Substitutions in a minibinder against Arboricoccus pini Skp

The target is the periplasmic chaperone for outer membrane proteins Skp, from Arboricoccus pini.

Target sequence: MFVIPNVGNAEDAATSPASPDAKADQNALPMPTTVAAVVDFQRLMSDAKAAKDINDQVEARRKSYLDELSAEEQHLYDTDKEIARQRSVLAPEVYTQKRRDFEQRVQQAQRLSQERRQQLEAVRARALGTVRQAVIEVVDELAKQRGFNLVLPSSTVLLFAPDLDLTQDVLAILDKKLPHVEVPDTAN

Starting binder sequence: MELDPDDAERLSEIARYAQLSVPFDDDGDDEEDRERVARRMEAYLRRHGDRKLLAAVRARRRR

Modelled complex:
């Protein structure tokens, strides 16, 4: 009911054009000449002003968390010592409840410490992802301007002529385009 | 000789909260986790002047 299968009466073996597909491929889609360049992607990610700025922000936050948790360690030690000192004057059930409450505080502090570490790694990764995307955009633009149609990371290339290396030009453009990336409070 | 039960419990608790800042330390060290914990415990108890528990930690680290 759906499709009328027959097409025309003068149907040559023209449907046999499937046979000439190899010849049509040869003429219809010429392959371009490869013009390749390389970039040192690892160096871009380490030397970019934005990447260094991200690392400074992360380091400052890490140090702040370290200071905060070291203070909590001290507070927990003082509380632990006070509960131990009170053992001789507290009723047994009161002492037991204080120990149970203290253990819950320690567990809560441990969970917070791990959560903060995980969050710090996540926000660092997200911020560096922004830099990675900017690198790709700068490389794409520069390659188009200079007529390259393939750009390889130098880590995957055994040997290349120095004239093919775009790294310093990309870095200069990147540092002007994206000098800073803010590390967010949460990785949302 | 073993610690009395209360001191053993305290040492276990101290081992837990003396490590709150570990996730933020530079810990590229390949040392065994137990040795790292023992060093932190010894330093912590020494800083706080807890001679009884410090001696217990040192005895365990020896062998």
């Amino acid at each position: 009911m759906f499709v009328i299968p027959n097409v025309g009466n003068a149907e040559d073996a023209a449907t046999s054009p499937a046979s000439p597909d190899a010849k049509a491929d040869q003429n219809a889609l010429p392959m371009p000449t490869t013009v390749a360049a390389v970039v040192d992607f690892q160096r871009l990610m380490s030397d970019a002003k934005a990447a260094k700025d991200i690392n400074d922000q992360v380091e400052a936050r890490r140090k702040s968390y370290l200071d905060e948790l070291s203070a909590e360690e001290q507070h927990l030690y003082d509380t632990d010592k006070e509960i131990a000192r009170q053992r001789s004057v507290l009723a047994p059930e009161v002492y037991t409840q204080k120990r149970r409450d203290f253990e819950q505080r320690v567990q809560q502090a441990q969970r917070l410490s791990q959560e903060r570490r995980q969050q710090l790694e996540a926000v660092r990764a997200r911020a560096l992802g922004t830099v990675r995307q900017a690198v790709i955009e700068v490389v794409d633009e520069l390659a188009k301007q200079r007529g390259f149609n393939l750009v390889l990371p130098s880590s995957t290339v055994l040997l290349f002529a120095p004239d093919l290396d775009l790294t310093q030009d990309v870095l200069a453009i990147l540092d002007k385009k994206l000098p800073h990336v803010e590390v967010p409070d949460t990785a949302n | 000789m073993e610690l009395d039960p209360d001191d053993a419990e305290r040492l276990s608790e101290i081992a837990r909260y003396a490590q709150l800042s570990v996730p933020f330390d530079d810990d590229g060290d390949d040392e065994e986790d137990r040795e790292r914990v023992a060093r932190r415990m010894e330093a912590y108890l020494r800083r706080h002047g807890d001679r009884k528990l410090l001696a217990a930690v040192r005895a365990r680290r020896r062998r």

All structures and effects described here are model predictions, and none has been measured in an experiment.

The first variant, Arg10Glu/Leu20Phe/Phe24Ala, has much lower predicted affinity than the starting design and yields no reliable bound structure. In the starting design, all three positions lie on the binder's first helix. Arg10 forms a salt bridge with target Asp80, Leu20 sits against target Leu69 and Ala109, and Phe24 fills a site lined by target Tyr65, Leu66, Leu69 and Leu120. Charge reversal, added bulk and loss of the ring could each contribute.

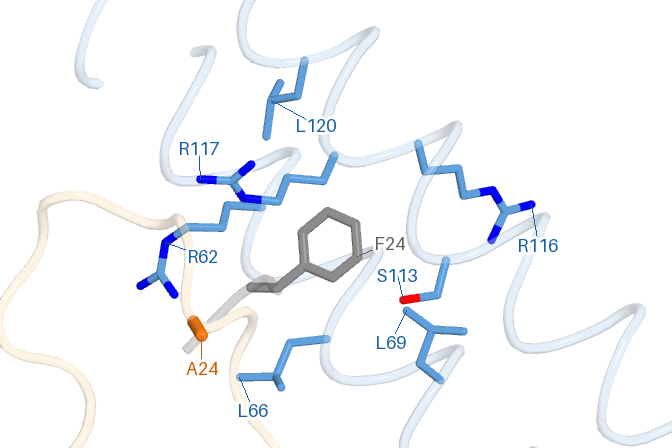
Phe24Ala overlaid on the earlier pose near target Leu66, Leu69 and Leu120, with the old side chain gray, the new one orange and target residues blue. The close-ups each come from a single predicted structure, whose polar contacts are dashed; a bond that most other predictions lack is treated as absent in the text.

Glu13Ile raises predicted affinity and becomes the best design so far. On the first helix, Glu13 lies close to the like-charged target Glu103, whereas Ile13 packs against target Phe102. The gain probably comes from exchanging a repulsion for a nonpolar contact.

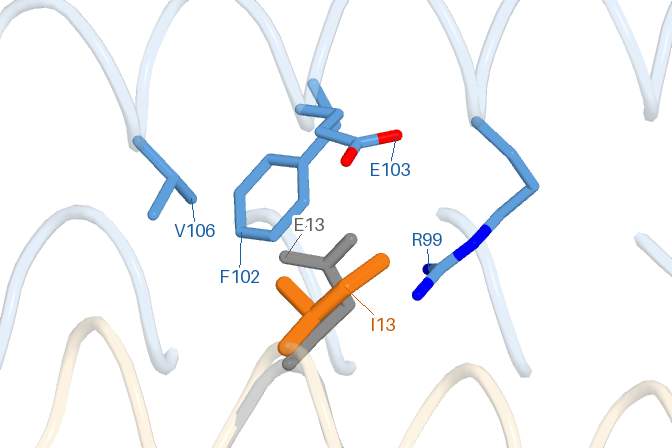
Glu13Ile with target Arg99, Phe102, Glu103 and Val106.

With Phe24Tyr, predicted affinity falls sharply, and the binder cannot be placed with confidence. Phe24 lies among target Tyr65, Leu66, Leu69, Arg116 and Arg117. Tyrosine adds only a hydroxyl, which suggests that this site lacks either room or a hydrogen-bonding partner for it. The substitution is dropped.

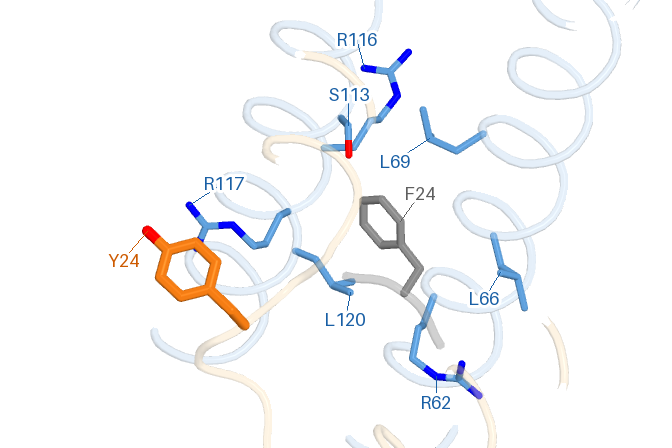
Phe24Tyr overlaid on the earlier pose near target Leu66, Leu69, Arg116 and Arg117.

Tyr17Phe/Leu20Ile gives higher predicted affinity, and both substitutions are carried forward. Phe17 gives up the tyrosine's hydrogen bond to target Asp80 but keeps its packing against target Leu76, Tyr77, Asp80, Phe102 and Val106. Ile20 retains most of the leucine's contacts, losing target Leu69, while binder Ile13 and Ile14 gain packing. The largely nonpolar surroundings may suit a plain ring at position 17, although neither change is tested alone.

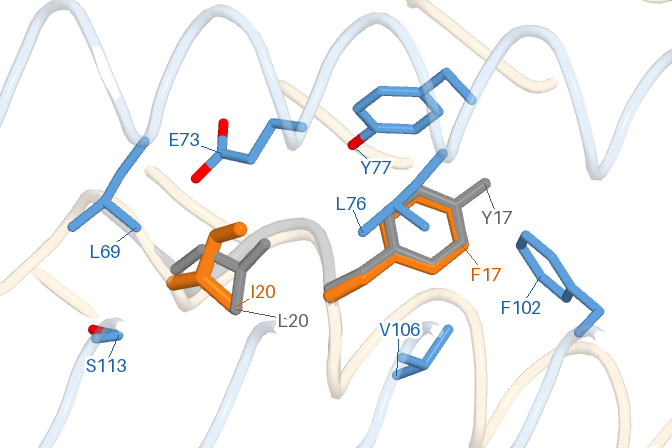
Tyr17Phe and Leu20Ile with target Leu69, Glu73, Leu76, Tyr77 and Phe102.

Predicted affinity is higher again for Ile20Leu/Asp25Glu/His48Glu, which becomes the best design so far. The restored Leu20 regains target Leu69. In the loop, Glu25 only grazes target Arg62 and Leu66, where Asp25 packed against Leu66. On the second helix, Glu48 keeps the histidine's contact with target Lys81 and adds a salt bridge to it. The restored packing and the new charge pair are both plausible sources of the gain.

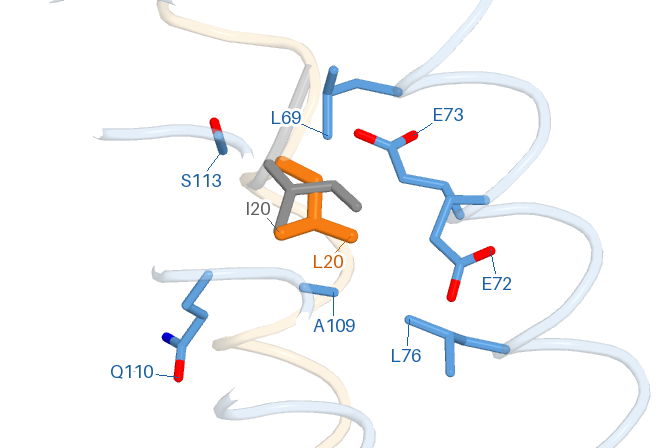
Ile20Leu with target Leu69, Glu73, Ala109 and Gln110.

Ser21Phe/Tyr44Phe lowers predicted affinity greatly and is not kept. Phe21 packs along target Leu66, Leu69, Ser70 and Glu73 but loses the serine's hydrogen bonds to Glu73. On the second helix, Phe44 loses the tyrosine's hydrogen bonds to target Asp80 and to the backbone of target Tyr77 and Lys81. The added nonpolar surface apparently cannot make up for removing both hydroxyls.

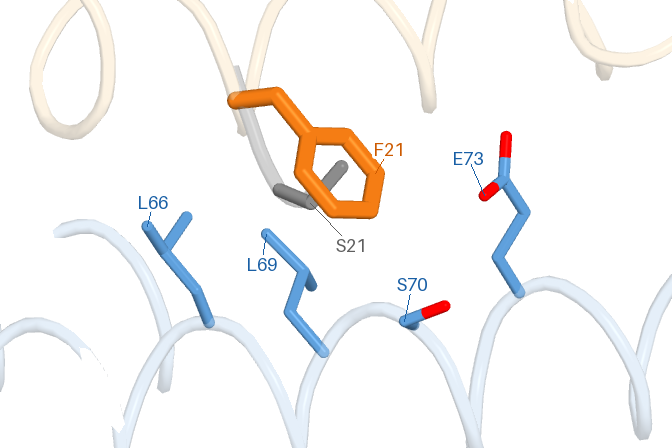
Ser21Phe with target Leu66, Leu69, Ser70 and Glu73.

For Glu9Arg/Arg16His, predicted affinity is lower and the binder adopts a different pose. Arg9 escapes the glutamate's repulsion from target Glu103 and pairs with target Asp80, but comes close to the positive target Arg99. His16 forms a hydrogen bond to target Ser113, yet lacks the arginine's salt bridge to Glu103 and hydrogen bond to target Gln110. Either change could be responsible, and both are dropped.

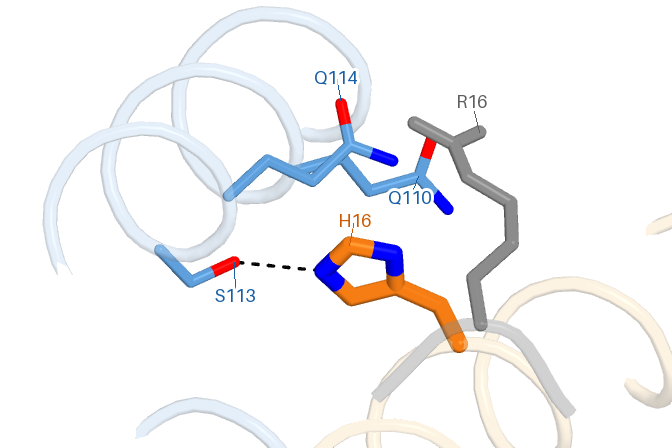
Arg16His, with the old binder overlaid on the new pose, near target Gln110, Ser113 and Gln114.

Met41Phe has far lower predicted affinity than the best design so far. Both side chains at this second-helix position make only marginal contact with target Tyr77, so direct contacts do not explain the result. Binder Phe17 and Tyr44 stop packing against target Asp80, which may mean that the rigid ring disturbs how the binder's helices fit together.

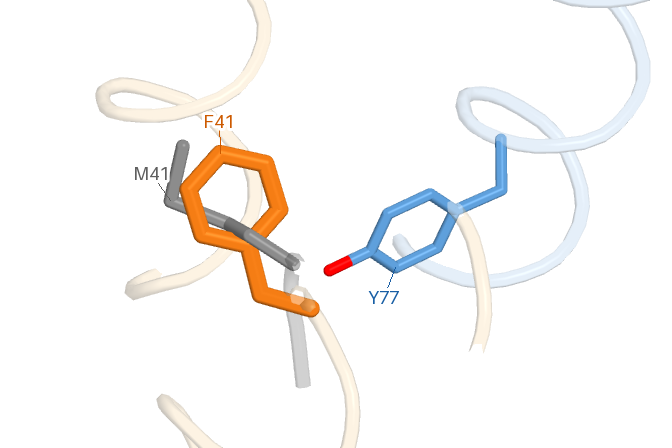
Met41Phe with target Tyr77.

A large drop in predicted affinity follows Phe17Leu/Leu20Gln. Leu17 still touches target Leu76 and Tyr77 but no longer reaches Asp80, Phe102 or Val106. Gln20 gains a hydrogen bond to the backbone of target Val106 and loses target Leu69 and Glu73. Poorer filling of the nonpolar surface is the likely cause.

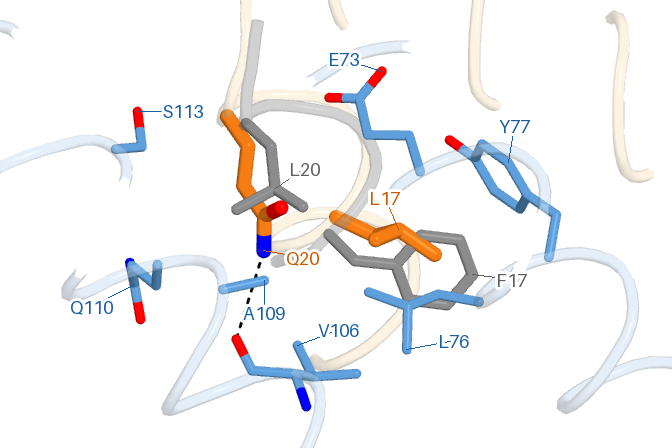
Phe17Leu and Leu20Gln with target Leu76, Tyr77, Val106 and Ala109.

Ile13Phe/Phe17Tyr also lowers predicted affinity substantially. Tyr17 recovers its hydrogen bond to target Asp80, but both substituted positions lose contact with target Val106, and binder Ile14 no longer packs against Asp80. The two larger side chains may keep the first helix from seating as closely.

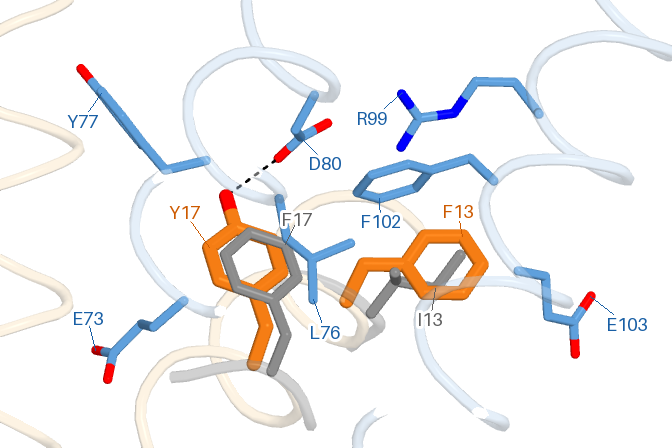
Ile13Phe and Phe17Tyr with target Leu76, Asp80, Phe102 and Glu103.

Ser21His gives lower predicted affinity and is discarded. Ser21 packs against target Leu69 and forms hydrogen bonds with target Glu73, whereas His21 only brushes target Leu66 and Glu73. Since Phe21 loses the same bonds, the position appears to suit a small hydrogen-bond donor better than a ring.

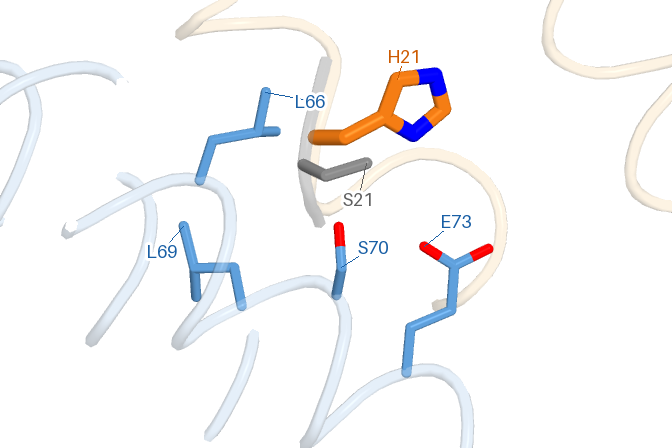
Ser21His with target Leu66, Leu69, Ser70 and Glu73.

Predicted affinity is much lower for Glu9Met/Met41Ser, and no dependable pose emerges. Glu9 lies near the like-charged target Glu103 and Met41 scarcely meets the target, so the old contacts offer no explanation. A small polar residue at position 41 might weaken the binder's own packing.

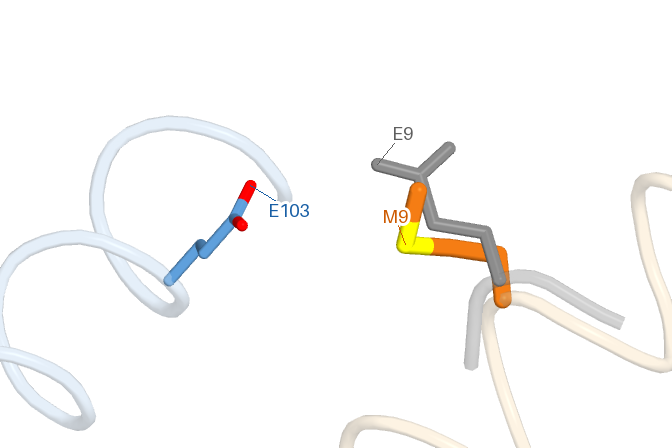
Glu9Met overlaid on the earlier pose near target Glu103.

Phe17Tyr/Glu48Arg reduces predicted affinity by a wide margin. Tyr17 now packs only against target Glu73 and Leu76. Arg48 exchanges the glutamate's salt bridge to target Lys81 for one to target Asp80, close to the like-charged target Arg99. Binder Asp6 and Asp7 lose their salt bridges to target Arg87, and binder Arg10 loses its bridge to Asp80, suggesting that the new arginine competes with it.

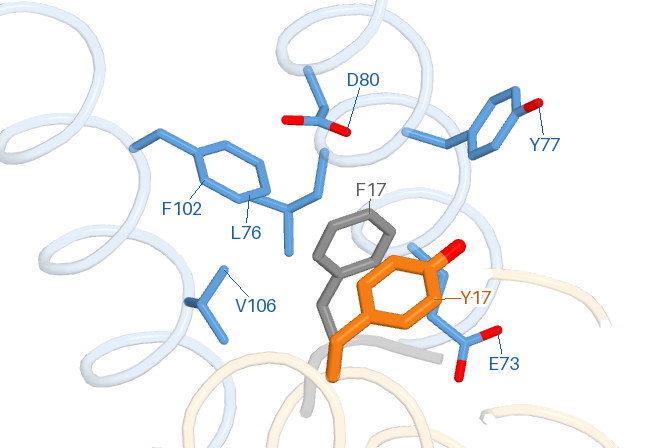
Phe17Tyr with target Glu73, Leu76, Asp80, Phe102 and Val106.

Ile13Thr leaves predicted affinity about unchanged, and Ile13 is retained. Threonine, also branched at its beta carbon, keeps the packing against target Phe102, Glu103 and Val106 and adds a hydrogen bond to Glu103. That bond may offset its smaller nonpolar surface.

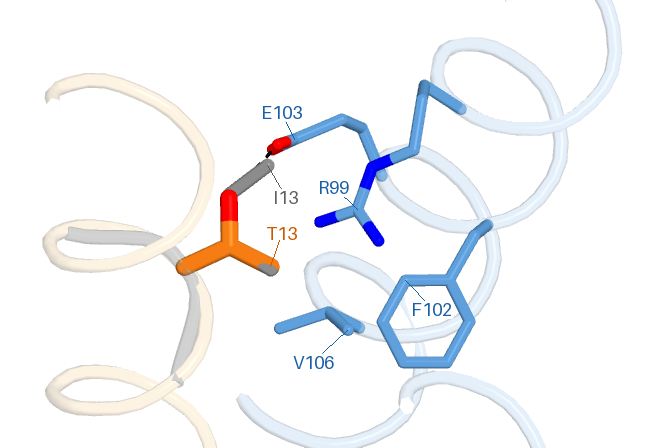
Ile13Thr with target Arg99, Phe102, Glu103 and Val106.

With Ile14Lys/Met41Leu, predicted affinity is far lower. On the first helix, Lys14 replaces the isoleucine's packing against target Asp80 with a salt bridge, but binder Arg10 loses its own bridge to that residue. Leu41 makes no consistent contact with the target. The lysine appears merely to displace an existing charge pair, although the loss could also stem from replacing Met41.

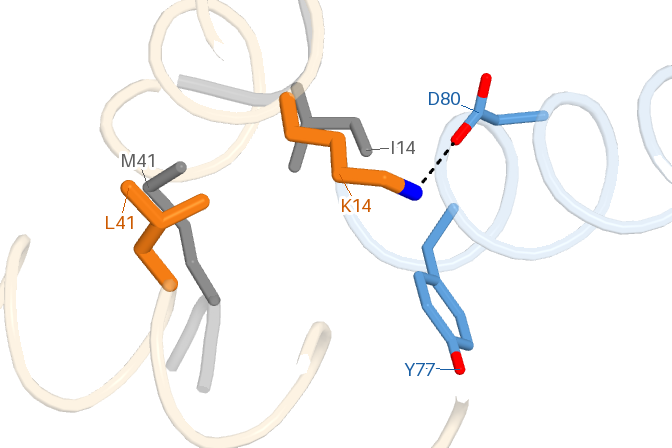
Ile14Lys and Met41Leu with target Tyr77 and Asp80.

Ile13Trp/Phe17Tyr/Leu20Phe has lower predicted affinity than the best design so far. Trp13 keeps the isoleucine's contacts and extends to target Arg99. Tyr17 bonds to target Asp80 but leaves target Val106, while Phe20 gains Val106 and loses target Leu69. Binder Arg16 also loses its hydrogen bond to target Gln110. The extra bulk seems to redistribute contacts without improving the fit.

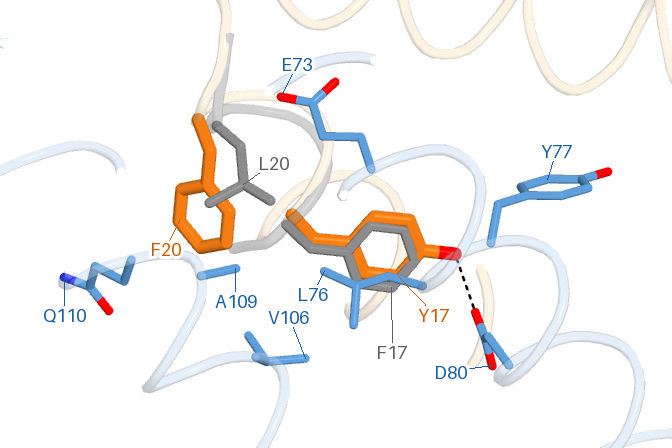
Phe17Tyr and Leu20Phe with target Leu76, Asp80, Val106 and Ala109.

Phe17Tyr/Leu20Lys/Glu48Ala brings a steep fall in predicted affinity, and its bound position is uncertain. Judging from the earlier structure, Lys20 would put a charge beside the nonpolar target Leu69 and Ala109, Ala48 cannot pair with target Lys81, and Tyr17 adds a hydroxyl to a mostly nonpolar site. Their separate effects cannot be resolved.

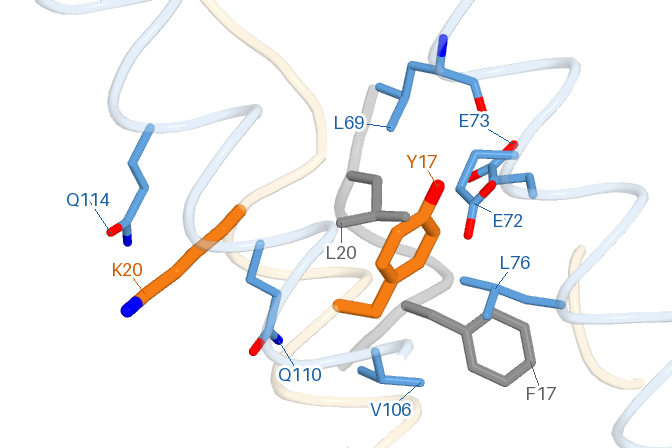
Phe17Tyr and Leu20Lys with target Leu69, Glu73, Leu76 and Val106.

For Glu9Arg/Ala18Thr, predicted affinity is much lower and the pose shifts. Arg9 again leaves the vicinity of target Glu103 to pair with target Asp80 beside Arg99. On the first helix, Thr18 loses the alanine's faint contacts with target Glu73 and Tyr77. Both variants containing Arg9 change pose, suggesting that it draws the binder out of register, although it is never tested alone.

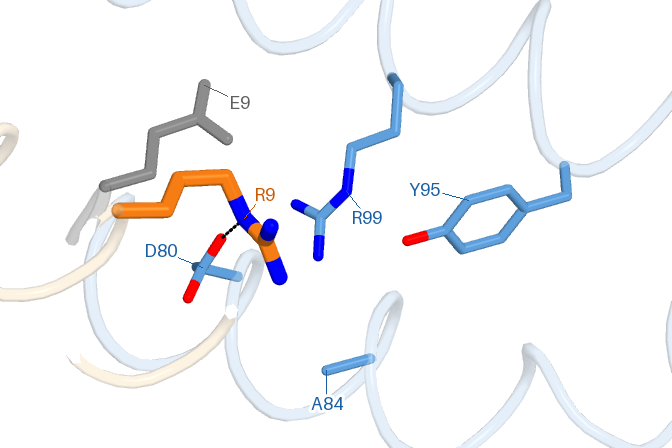
Glu9Arg, with the old binder overlaid on the new pose, near target Asp80, Ala84, Tyr95 and Arg99.

The best design overall is the one produced by Ile20Leu/Asp25Glu/His48Glu. It differs from the start by Glu13Ile/Tyr17Phe/Asp25Glu/His48Glu, and has much higher predicted affinity and a confidently modelled interface.

Final binder sequence: MELDPDDAERLSIIARFAQLSVPFEDDGDDEEDRERVARRMEAYLRREGDRKLLAAVRARRRR

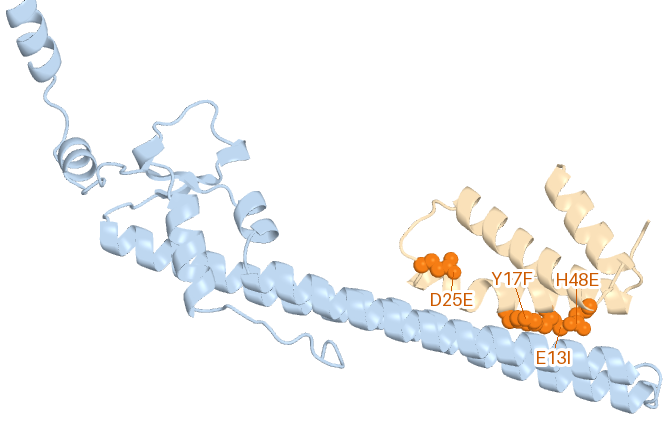
The final complex, with the target pale blue, the binder pale orange and side chains that differ from the start as orange spheres.

Against this target, the predictions favor a nonpolar stripe along the binder's first helix. Position 13 suits a compact, uncharged residue, isoleucine or threonine, against target Phe102 and Val106. Phenylalanine is favored at 17 among target Leu76, Tyr77 and Phe102, leucine at 20 beside target Leu69 and Ala109, and phenylalanine at 24 against target Tyr65, Leu66 and Leu69. Around this stripe, the favored design keeps hydrogen bonds from Ser21 to target Glu73 and from Tyr44 to target Asp80. Its salt bridges run from Asp6 and Asp7 to target Arg87, Arg10 to target Asp80, Arg16 to target Glu103, Asp26 to target Arg62 and Glu48 to target Lys81.

Single substitutions argue against glutamate at 13, histidine at 21, tyrosine at 24 and phenylalanine at 41, where methionine is favored despite its slight contact with the target. With less certainty, because they appear only in combinations, the predictions also disfavor polar or charged residues at 20 and additional positive residues directed at target Asp80.